# Fitting a minibinder to an HTH iclR-type domain

Let's begin with the surface our binder covers. On one side, the target's strands present a hydrophobic patch of phenylalanine, valine and leucine. On the other, helices and a loop offer polar and charged side chains, along with a tryptophan. The target is an HTH iclR-type domain-containing protein from a Candidatus Aenigmatarchaeota archaeon.

Here is the target sequence: MPRKPDPEKIHKIIRALADNPQGLWVREIARVTGLDKSTVSIYLSRHLKDQIEQSFSVGGLVKVVRLKKR

Our binder has 89 residues and meets this surface with helix 3, helix 4 and the loop between them.

Here is the starting design: MEEEELLEMDLSGFSPRTRRRWRRIRRLIREIRSLLREYPDPEVQKYRETFRQVVRWIRATGDRHLEGKIEALRILLRLVRRAVRRVEQ

Predicted structure:
Amino acid sequence: MPRKPDPEKIHKIIRALADNPQGLWVREIARVTGLDKSTVSIYLSRHLKDQIEQSFSVGGLVKVVRLKKR
Amino acid sequence: MEEEELLEMDLSGFSPRTRRRWRRIRRLIREIRSLLREYPDPEVQKYRETFRQVVRWIRATGDRHLEGKIEALRILLRLVRRAVRRVEQ
């Protein structure tokens, strides 16, 4: 079942992206934050969707995401 | 060319582990660039913009995430090689 987002996990992901404005691969977000890759993917797609954008991808396998600029 | 900065960077100040990772990155960049230069075919050339984007990302993020950079370049090289095989048939 989907859960309510954990504010601590949101903060960790946002901080990782803020520190890397050109973007991070989803796998590297997981490594930097200590979160599971699947958790990061869910948070990016469901809870942070409006705050992030895909910077680029390599063959659909490497997806680099970044914070949207206001 | 944007990749030239990475190819000409002085590595002597890095740890042995970091130097190895940068040398791997350089080899991958050179190989991808060589294929893009050798094969004018549109099937191969469509990866030129992706190559440019990967290089920009590598430059902008410094020596962070070097293993991820290596893997991204390996994936790109695999895609370019597949395109080359298709045009050589």
């Amino acid at each position: 079942m989907p859960r309510k987002p954990d504010p601590e996990k949101i903060h960790k992901i946002i901080r990782a992206l803020a520190d890397n404005p050109q973007g991070l691969w989803v796998r590297e977000i997981a490594r930097v934050t200590g979160l599971d890759k699947s958790t990061v993917s869910i948070y990016l797609s469901r809870h942070l969707k409006d705050q992030i954008e895909q910077s680029f991808s390599v063959g659909g396998l490497v997806k680099v995401v970044r914070l949207k600029k206001r | 060319m944007e990749e030239e900065e990475l190819l000409e960077m002085d590595l002597s100040g890095f740890s042995p582990r970091t130097r190895r990772r940068w040398r791997r990155i350089r080899r991958l960049i050179r190989e991808i660039r060589s294929l893009l230069r050798e094969y004018p075919d549109p099937e191969v050339q469509k990866y030129r913009e992706t190559f440019r984007q990967v290089v920009r990302w590598i430059r902008a993020t410094g020596d962070r995430h070097l293993e991820g950079k290596i893997e991204a370049l390996r994936i790109l090289l695999r895609l370019v090689r597949r395109a080359v095989r298709r045009v050589e048939q």

Every structure and binding outcome here comes from computation, and nothing has been measured. Each design is made from the best one so far, which I'll call the baseline, and compared with it.

## L76R

Against the starting baseline, L76R is predicted to bind worse. The binder's Leu76, on helix 4, rests against the target's Val58, while the arginine variant cannot be placed reliably. A likely explanation is that a charged group makes a poor partner for valine. We keep leucine.

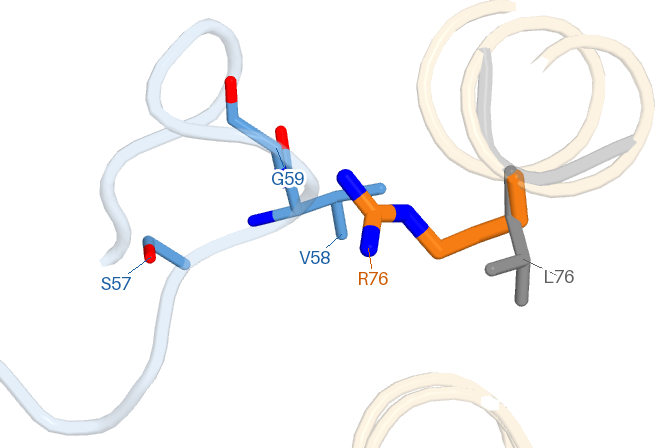
L76R laid onto the earlier design's pose, with the old side chain in gray, the new one in orange, and target Ser57, Val58 and Gly59 in blue. Only one of the repeated predictions is pictured each time, with dashes for its possible hydrogen bonds; some don't hold up in repeat predictions, and the text doesn't count them.

## W57Y

The W57Y design is expected to associate about as readily as the baseline. Trp57, on binder helix 3, hydrogen-bonds to the backbone of target Gly23 and lies against Phe56 and Val64. Tyrosine is also an aromatic hydrogen-bond donor, but its pose is uncertain, so we can't say whether it does the same job. Tryptophan stays.

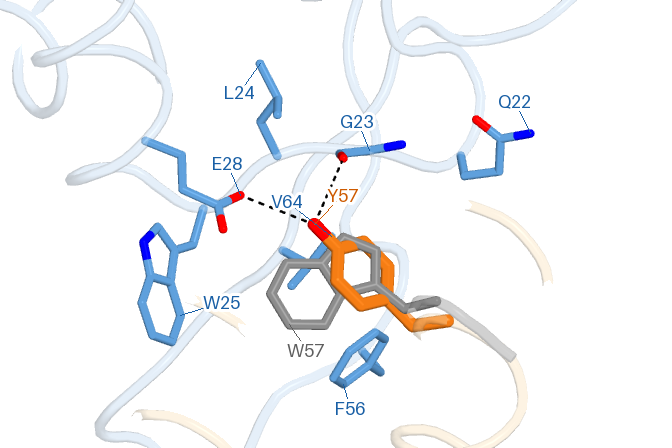
W57Y among target residues including Gly23, Phe56 and Val64.

## A72V

With A72V, predicted recognition of the target is greatly improved. Ala72, on binder helix 4, touches the target's Val62. Valine keeps that contact and also reaches the target's Trp25, so its extra methyl groups probably fill nonpolar space that alanine leaves empty. This becomes our baseline.

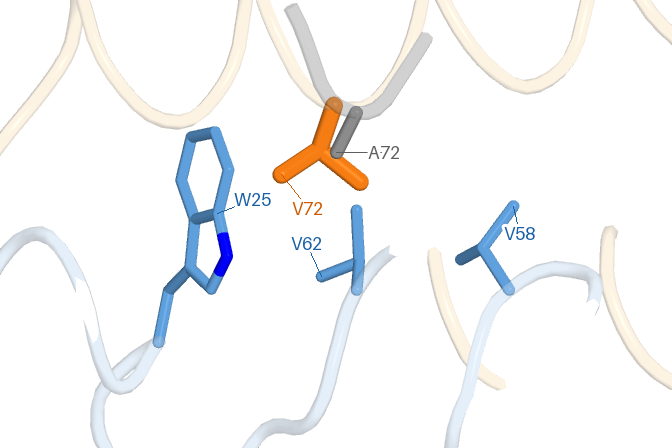
A72V beside target Trp25, Val58 and Val62.

## G68D

If we add G68D, the baseline is predicted to be outperformed. Gly68, on binder helix 4, only grazes the target's Trp25 and Glu28. Aspartate forms a salt bridge with target Arg31 and sits against Glu28, bringing like charges close. Meanwhile, the binder's His65 loses its hydrogen bond to target Asn20 and its contact with Leu24. The new salt bridge seems to outweigh these costs, and we carry G68D forward.

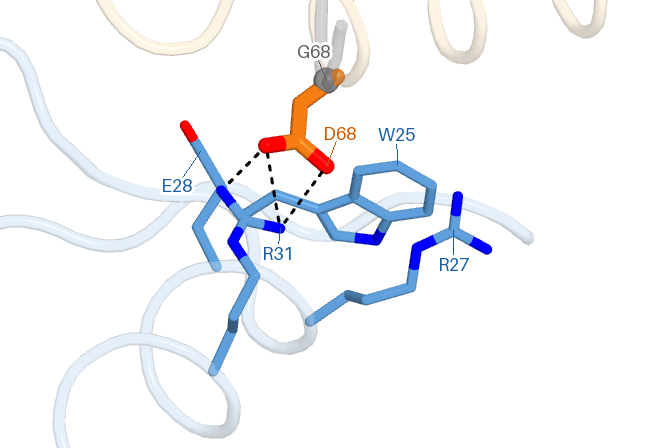
G68D with target Trp25, Arg27, Glu28 and Arg31.

## Q53Y + T61H + H65K

Adding Q53Y + T61H + H65K is expected to make binding far weaker. In the baseline, Gln53 and Thr61 on helix 3 touch the target's Phe56 and Gln22, respectively, and the binder's loop residue His65 hydrogen-bonds to target Glu28. The larger rings might crowd the interface, but without a dependable pose we can't single out an edit. We keep none.

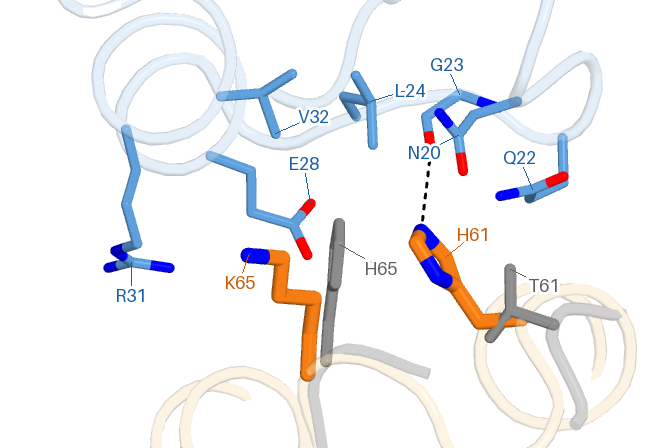
H65K and T61H near target Asn20, Gln22 and Glu28.

## I75T

For I75T, predicted affinity is sharply down. Ile75, on binder helix 4, nestles against the target's Trp25, Leu61 and Val62. Threonine retains only Leu61, and the hydrogen bond from binder His65 to target Glu28 also disappears. A shorter, more polar side chain apparently cannot cover this hydrophobic cluster. Isoleucine stays.

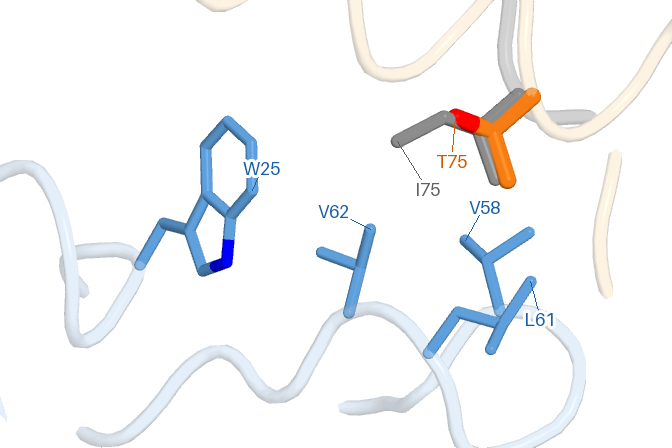
I75T facing target Trp25, Val58, Leu61 and Val62.

## Q53E + D68L + E71D

Compared with the baseline, Q53E + D68L + E71D is predicted to be far worse. Beforehand, binder Gln53 meets target Phe56, binder Asp68 pairs with target Arg31, and binder Glu71, on helix 4, leans on target Trp25. The new arrangement is unresolved. Leucine cannot form a salt bridge, which may contribute, but the edits aren't separated here. The baseline stands.

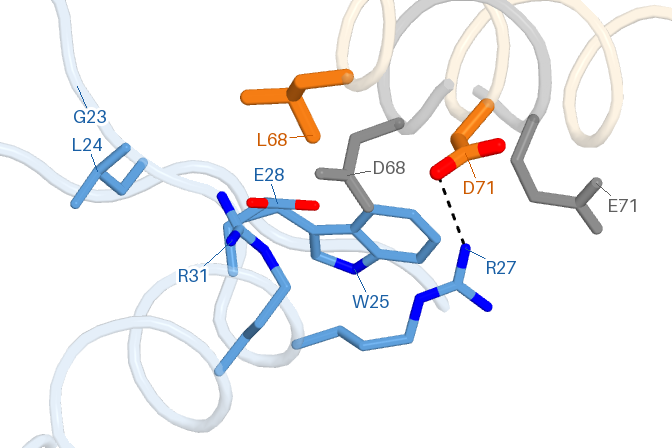
D68L and E71D near target Trp25, Arg27, Glu28 and Arg31.

## L79W

The L79W design is modelled as associating much less readily than the baseline. Leu79, on binder helix 4, contacts target Val58 and Leu61, whereas tryptophan lies against Gly59. Binder Ile75 gains a contact with target Val58, but binder Thr50 loses its own, and binder His65 loses its hydrogen bond to target Glu28. The bulky ring appears to fit poorly and disturb its neighbours, so we keep leucine.

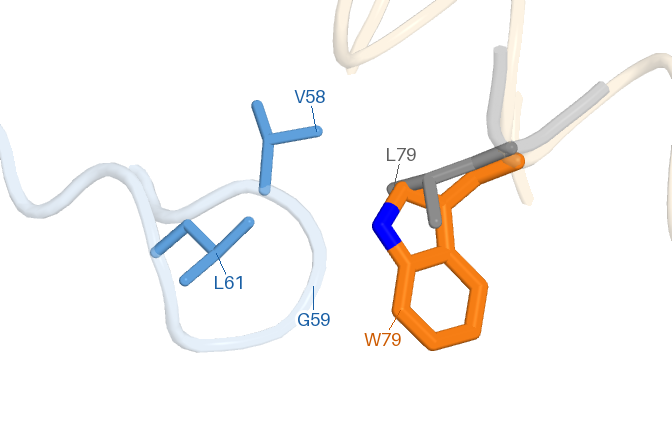
L79W beside target Val58, Gly59 and Leu61.

## D68N + I75T + L76F

With D68N + I75T + L76F, computed recognition is far poorer than in the baseline. These helix 4 edits remove the charge that pairs with target Arg31, shorten the side chain facing target Trp25, Leu61 and Val62, and enlarge the one beside Val58. No trustworthy pose emerges. I75T is already damaging alone, so we learn little about the other two, and all are dropped.

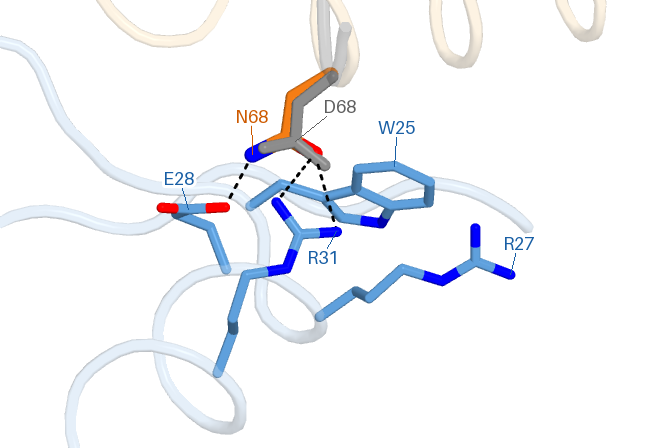
D68N with target Trp25, Arg27, Glu28 and Arg31.

## V54F + A60I + L79N

If we make V54F + A60I + L79N, the baseline is predicted to remain much the better binder. Its Val54 and Ala60, on helix 3, touch target Phe56 and Gln22, respectively, and its Leu79 covers target Val58 and Leu61. Added bulk at the first two positions or polarity at the third could be responsible, but the variant's placement is too uncertain to tell. Nothing carries forward.

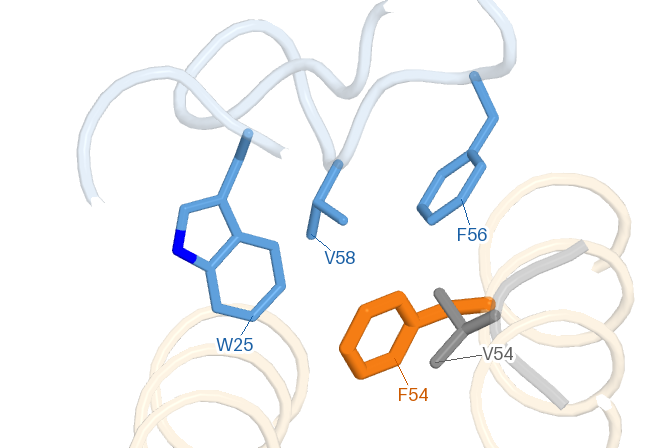
V54F near target Trp25, Phe56 and Val58.

## H65K + D68H + R78H

Introducing H65K + D68H + R78H is expected to weaken binding greatly. Binder Lys65 replaces histidine's hydrogen bond to target Glu28 with a salt bridge. Binder His68 hydrogen-bonds to that same glutamate but lacks aspartate's bridge to target Arg31. Further along helix 4, position 78 gives up a glancing contact with target Leu61.

Elsewhere, binder Glu71 gains a salt bridge to target Arg27, and binder Trp57 loses touch with target Val64. Notice that new salt bridges don't guarantee a better design. We keep the baseline.

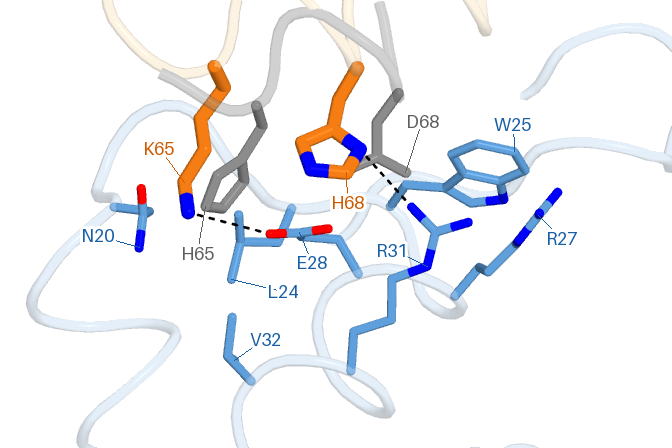
D68H and H65K among target residues including Arg27, Glu28 and Arg31.

## L76A

With L76A, predicted affinity falls steeply. The binder's Leu76 sits against target Val58, which alanine hardly reaches. Taken with the arginine result, this suggests that the position needs both nonpolar character and enough length. Leucine stays.

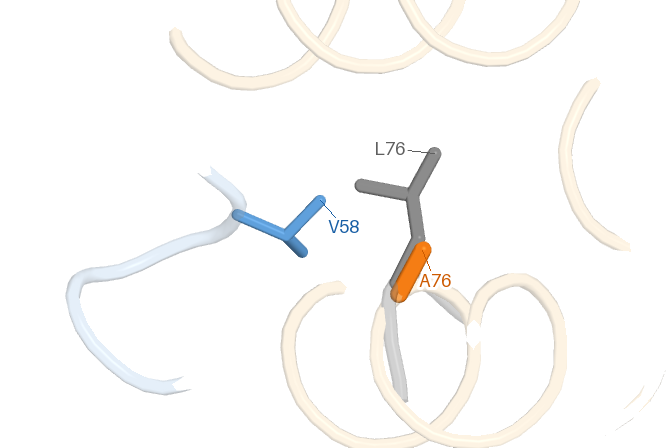
L76A opposite target Val58.

## A60N

Set against the baseline, A60N is predicted to bind far worse. Both alanine and asparagine touch the target's Gln22, so the local contacts don't explain the drop. Binder His65 does lose its hydrogen bond to target Glu28, which might reflect a shift in the nearby loop. We retain alanine.

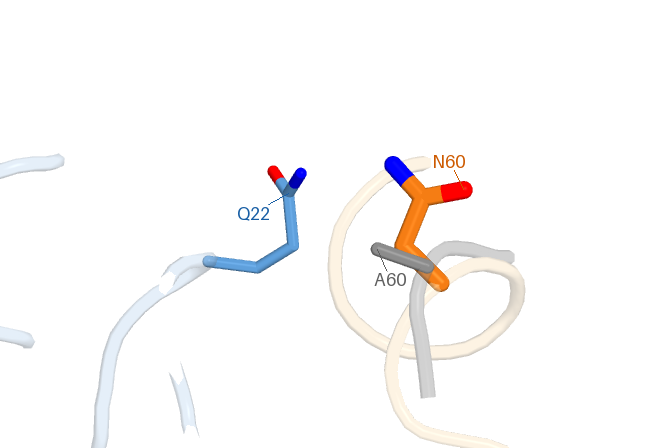
A60N next to target Gln22.

## E71W + L76M + L79Y

The E71W + L76M + L79Y design is expected to associate far less readily. In the baseline, Glu71 contacts target Trp25, both leucines contact target Val58, and Leu79 also reaches target Leu61. The variant has no reliable pose. Helix 4 may not accommodate this much added bulk, though we can't assign the loss to one edit. We leave all three behind.

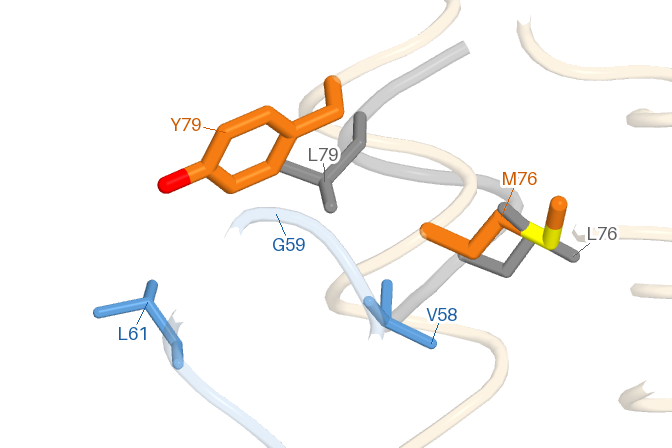
L79Y and L76M beside target Val58, Gly59 and Leu61.

## I75M

In the I75M design, predicted recognition is much poorer. Isoleucine's contacts with target Trp25, Leu61 and Val62 give way to an uncertain placement. Methionine is hydrophobic but flexible and unbranched, while the threonine we saw earlier is branched but small and polar. I infer that both shape and nonpolar surface matter here, and isoleucine stays.

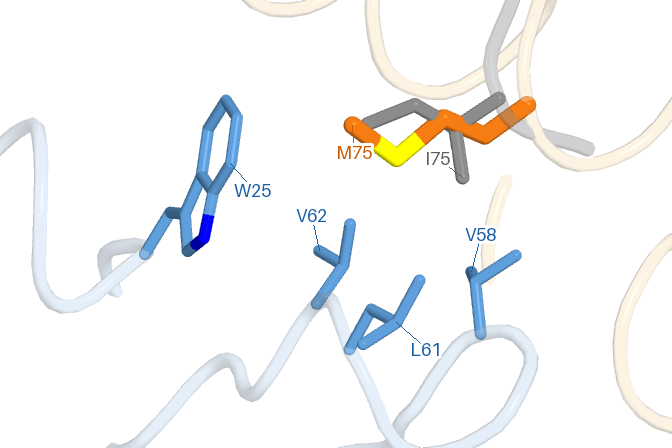
I75M with target Trp25, Val58, Leu61 and Val62.

## R64K

If R64K goes in, we expect it to outperform the baseline. Arg64, in the binder's loop, only brushes target Asp19 and Asn20. Lysine hydrogen-bonds to Asn20, and the binder's Lys69 gains a salt bridge with target Glu28. The charge is unchanged, so the benefit probably comes from how the smaller head group fits. This is our new baseline.

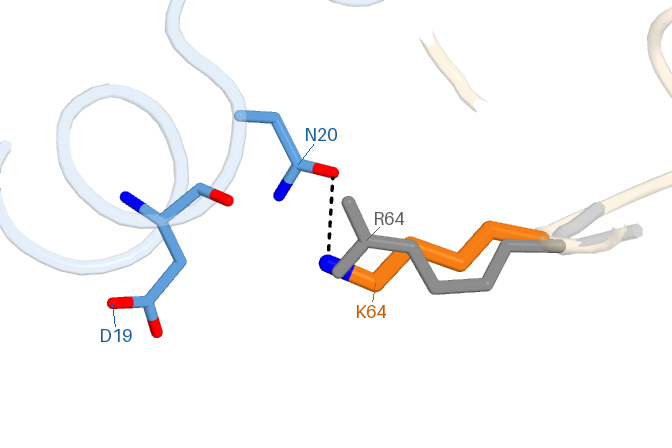
R64K near target Asp19 and Asn20.

## E49R + T61S + E71D

Adding E49R + T61S + E71D is predicted to make binding tighter. Position 49, on binder helix 3, has no lasting contact with the target before or after. Binder Ser61 hydrogen-bonds to target Gln22, which threonine simply rests against. Binder Asp71 keeps glutamate's contact with target Trp25 and adds packing and a salt bridge with Arg27.

These polar contacts plausibly help, but no edit is tested alone, and E71D also appears in an earlier losing combination. All three enter the baseline.

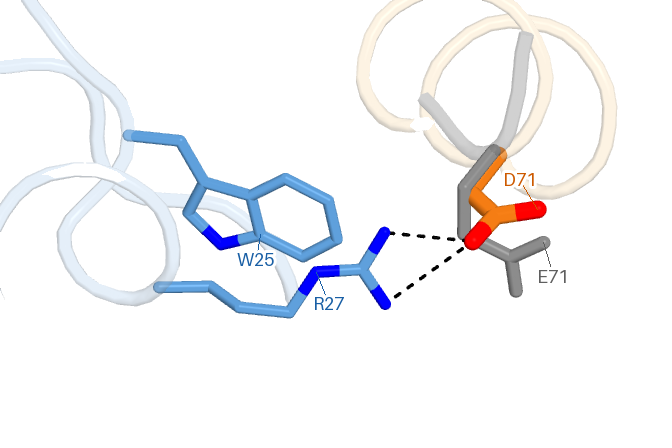
E71D beside target Trp25 and Arg27.

## W57Y

When W57Y is made on this baseline, predicted affinity goes down. Tyrosine preserves the packing against target Phe56 and Val64 and hydrogen-bonds to Glu28, but it loses tryptophan's contact with target Gln22 and its bond to the Gly23 backbone. The same edit is roughly neutral in the starting design, so tryptophan's advantage seems to depend on the surrounding interface. We keep it.

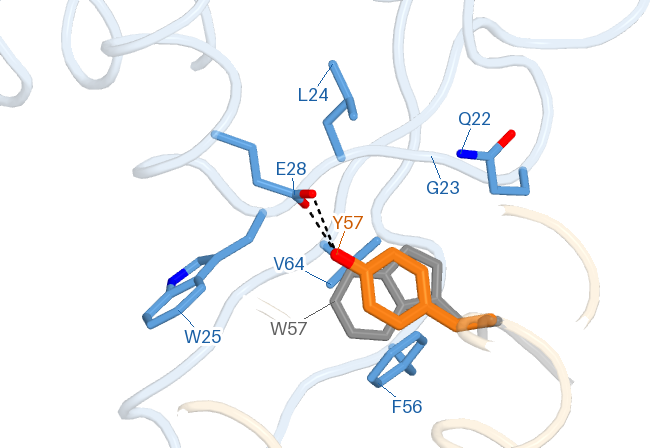
W57Y with target Gln22, Gly23, Glu28, Phe56 and Val64.

## T50I

Relative to the baseline, T50I is predicted to be about equivalent. At this position on binder helix 3, threonine and isoleucine both lean on target Val58. Either branched side chain seems adequate, and threonine stays.

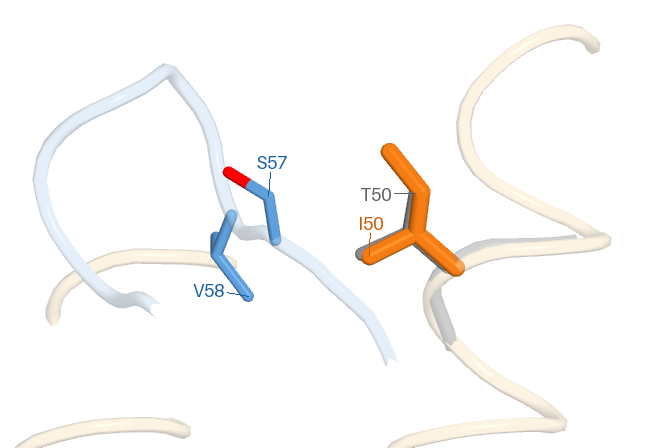
T50I next to target Ser57 and Val58.

## E49R + T61S + R64K + G68D + E71D + A72V

Our best design combines these six edits. It is predicted to bind far better than the start, and its interface is modelled with confidence.

Here is its sequence: MEEEELLEMDLSGFSPRTRRRWRRIRRLIREIRSLLREYPDPEVQKYRRTFRQVVRWIRASGDKHLEDKIDVLRILLRLVRRAVRRVEQ

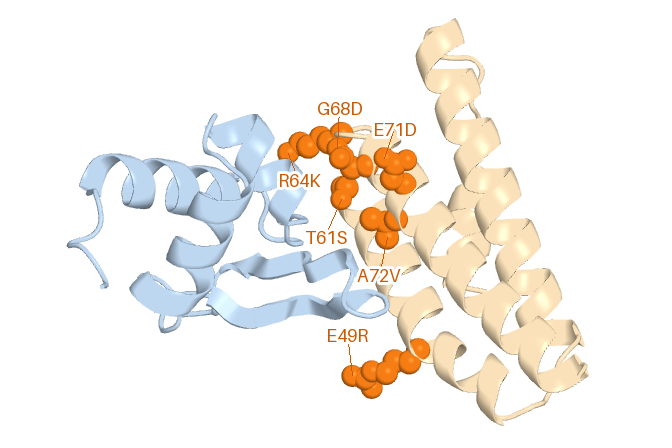
The whole final complex, with the target in pale blue, the binder in pale orange and the side chains that differ from the start as orange spheres.

So what does this target want? Over its Trp25, Val58, Leu61 and Val62, the predictions favor branched, nonpolar side chains on binder helix 4: Val72, Ile75, Leu76 and Leu79. Going from alanine to valine at 72 gives the largest predicted gain. On helix 3, they favor Trp57, which spans the target's Phe56, Val64 and Gly23 backbone, and a small alanine at 60.

On the polar side, they favor binder Asp68 facing target Arg31, and binder Lys64 reaching target Asn20. Binder Ser61 and Asp71, which meet target Gln22 and Arg27, are supported only as a group with binder Arg49.

The predictions argue against shrinking binder positions 75 or 76, or placing methionine at 75, arginine at 76, tryptophan at 79 or asparagine at 60. Several large losses also coincide with a broken hydrogen bond between binder His65 and target Glu28, so that bond is worth watching. Overall, they favor closely fitted hydrophobic side chains, bordered by polar groups that reach a specific partner.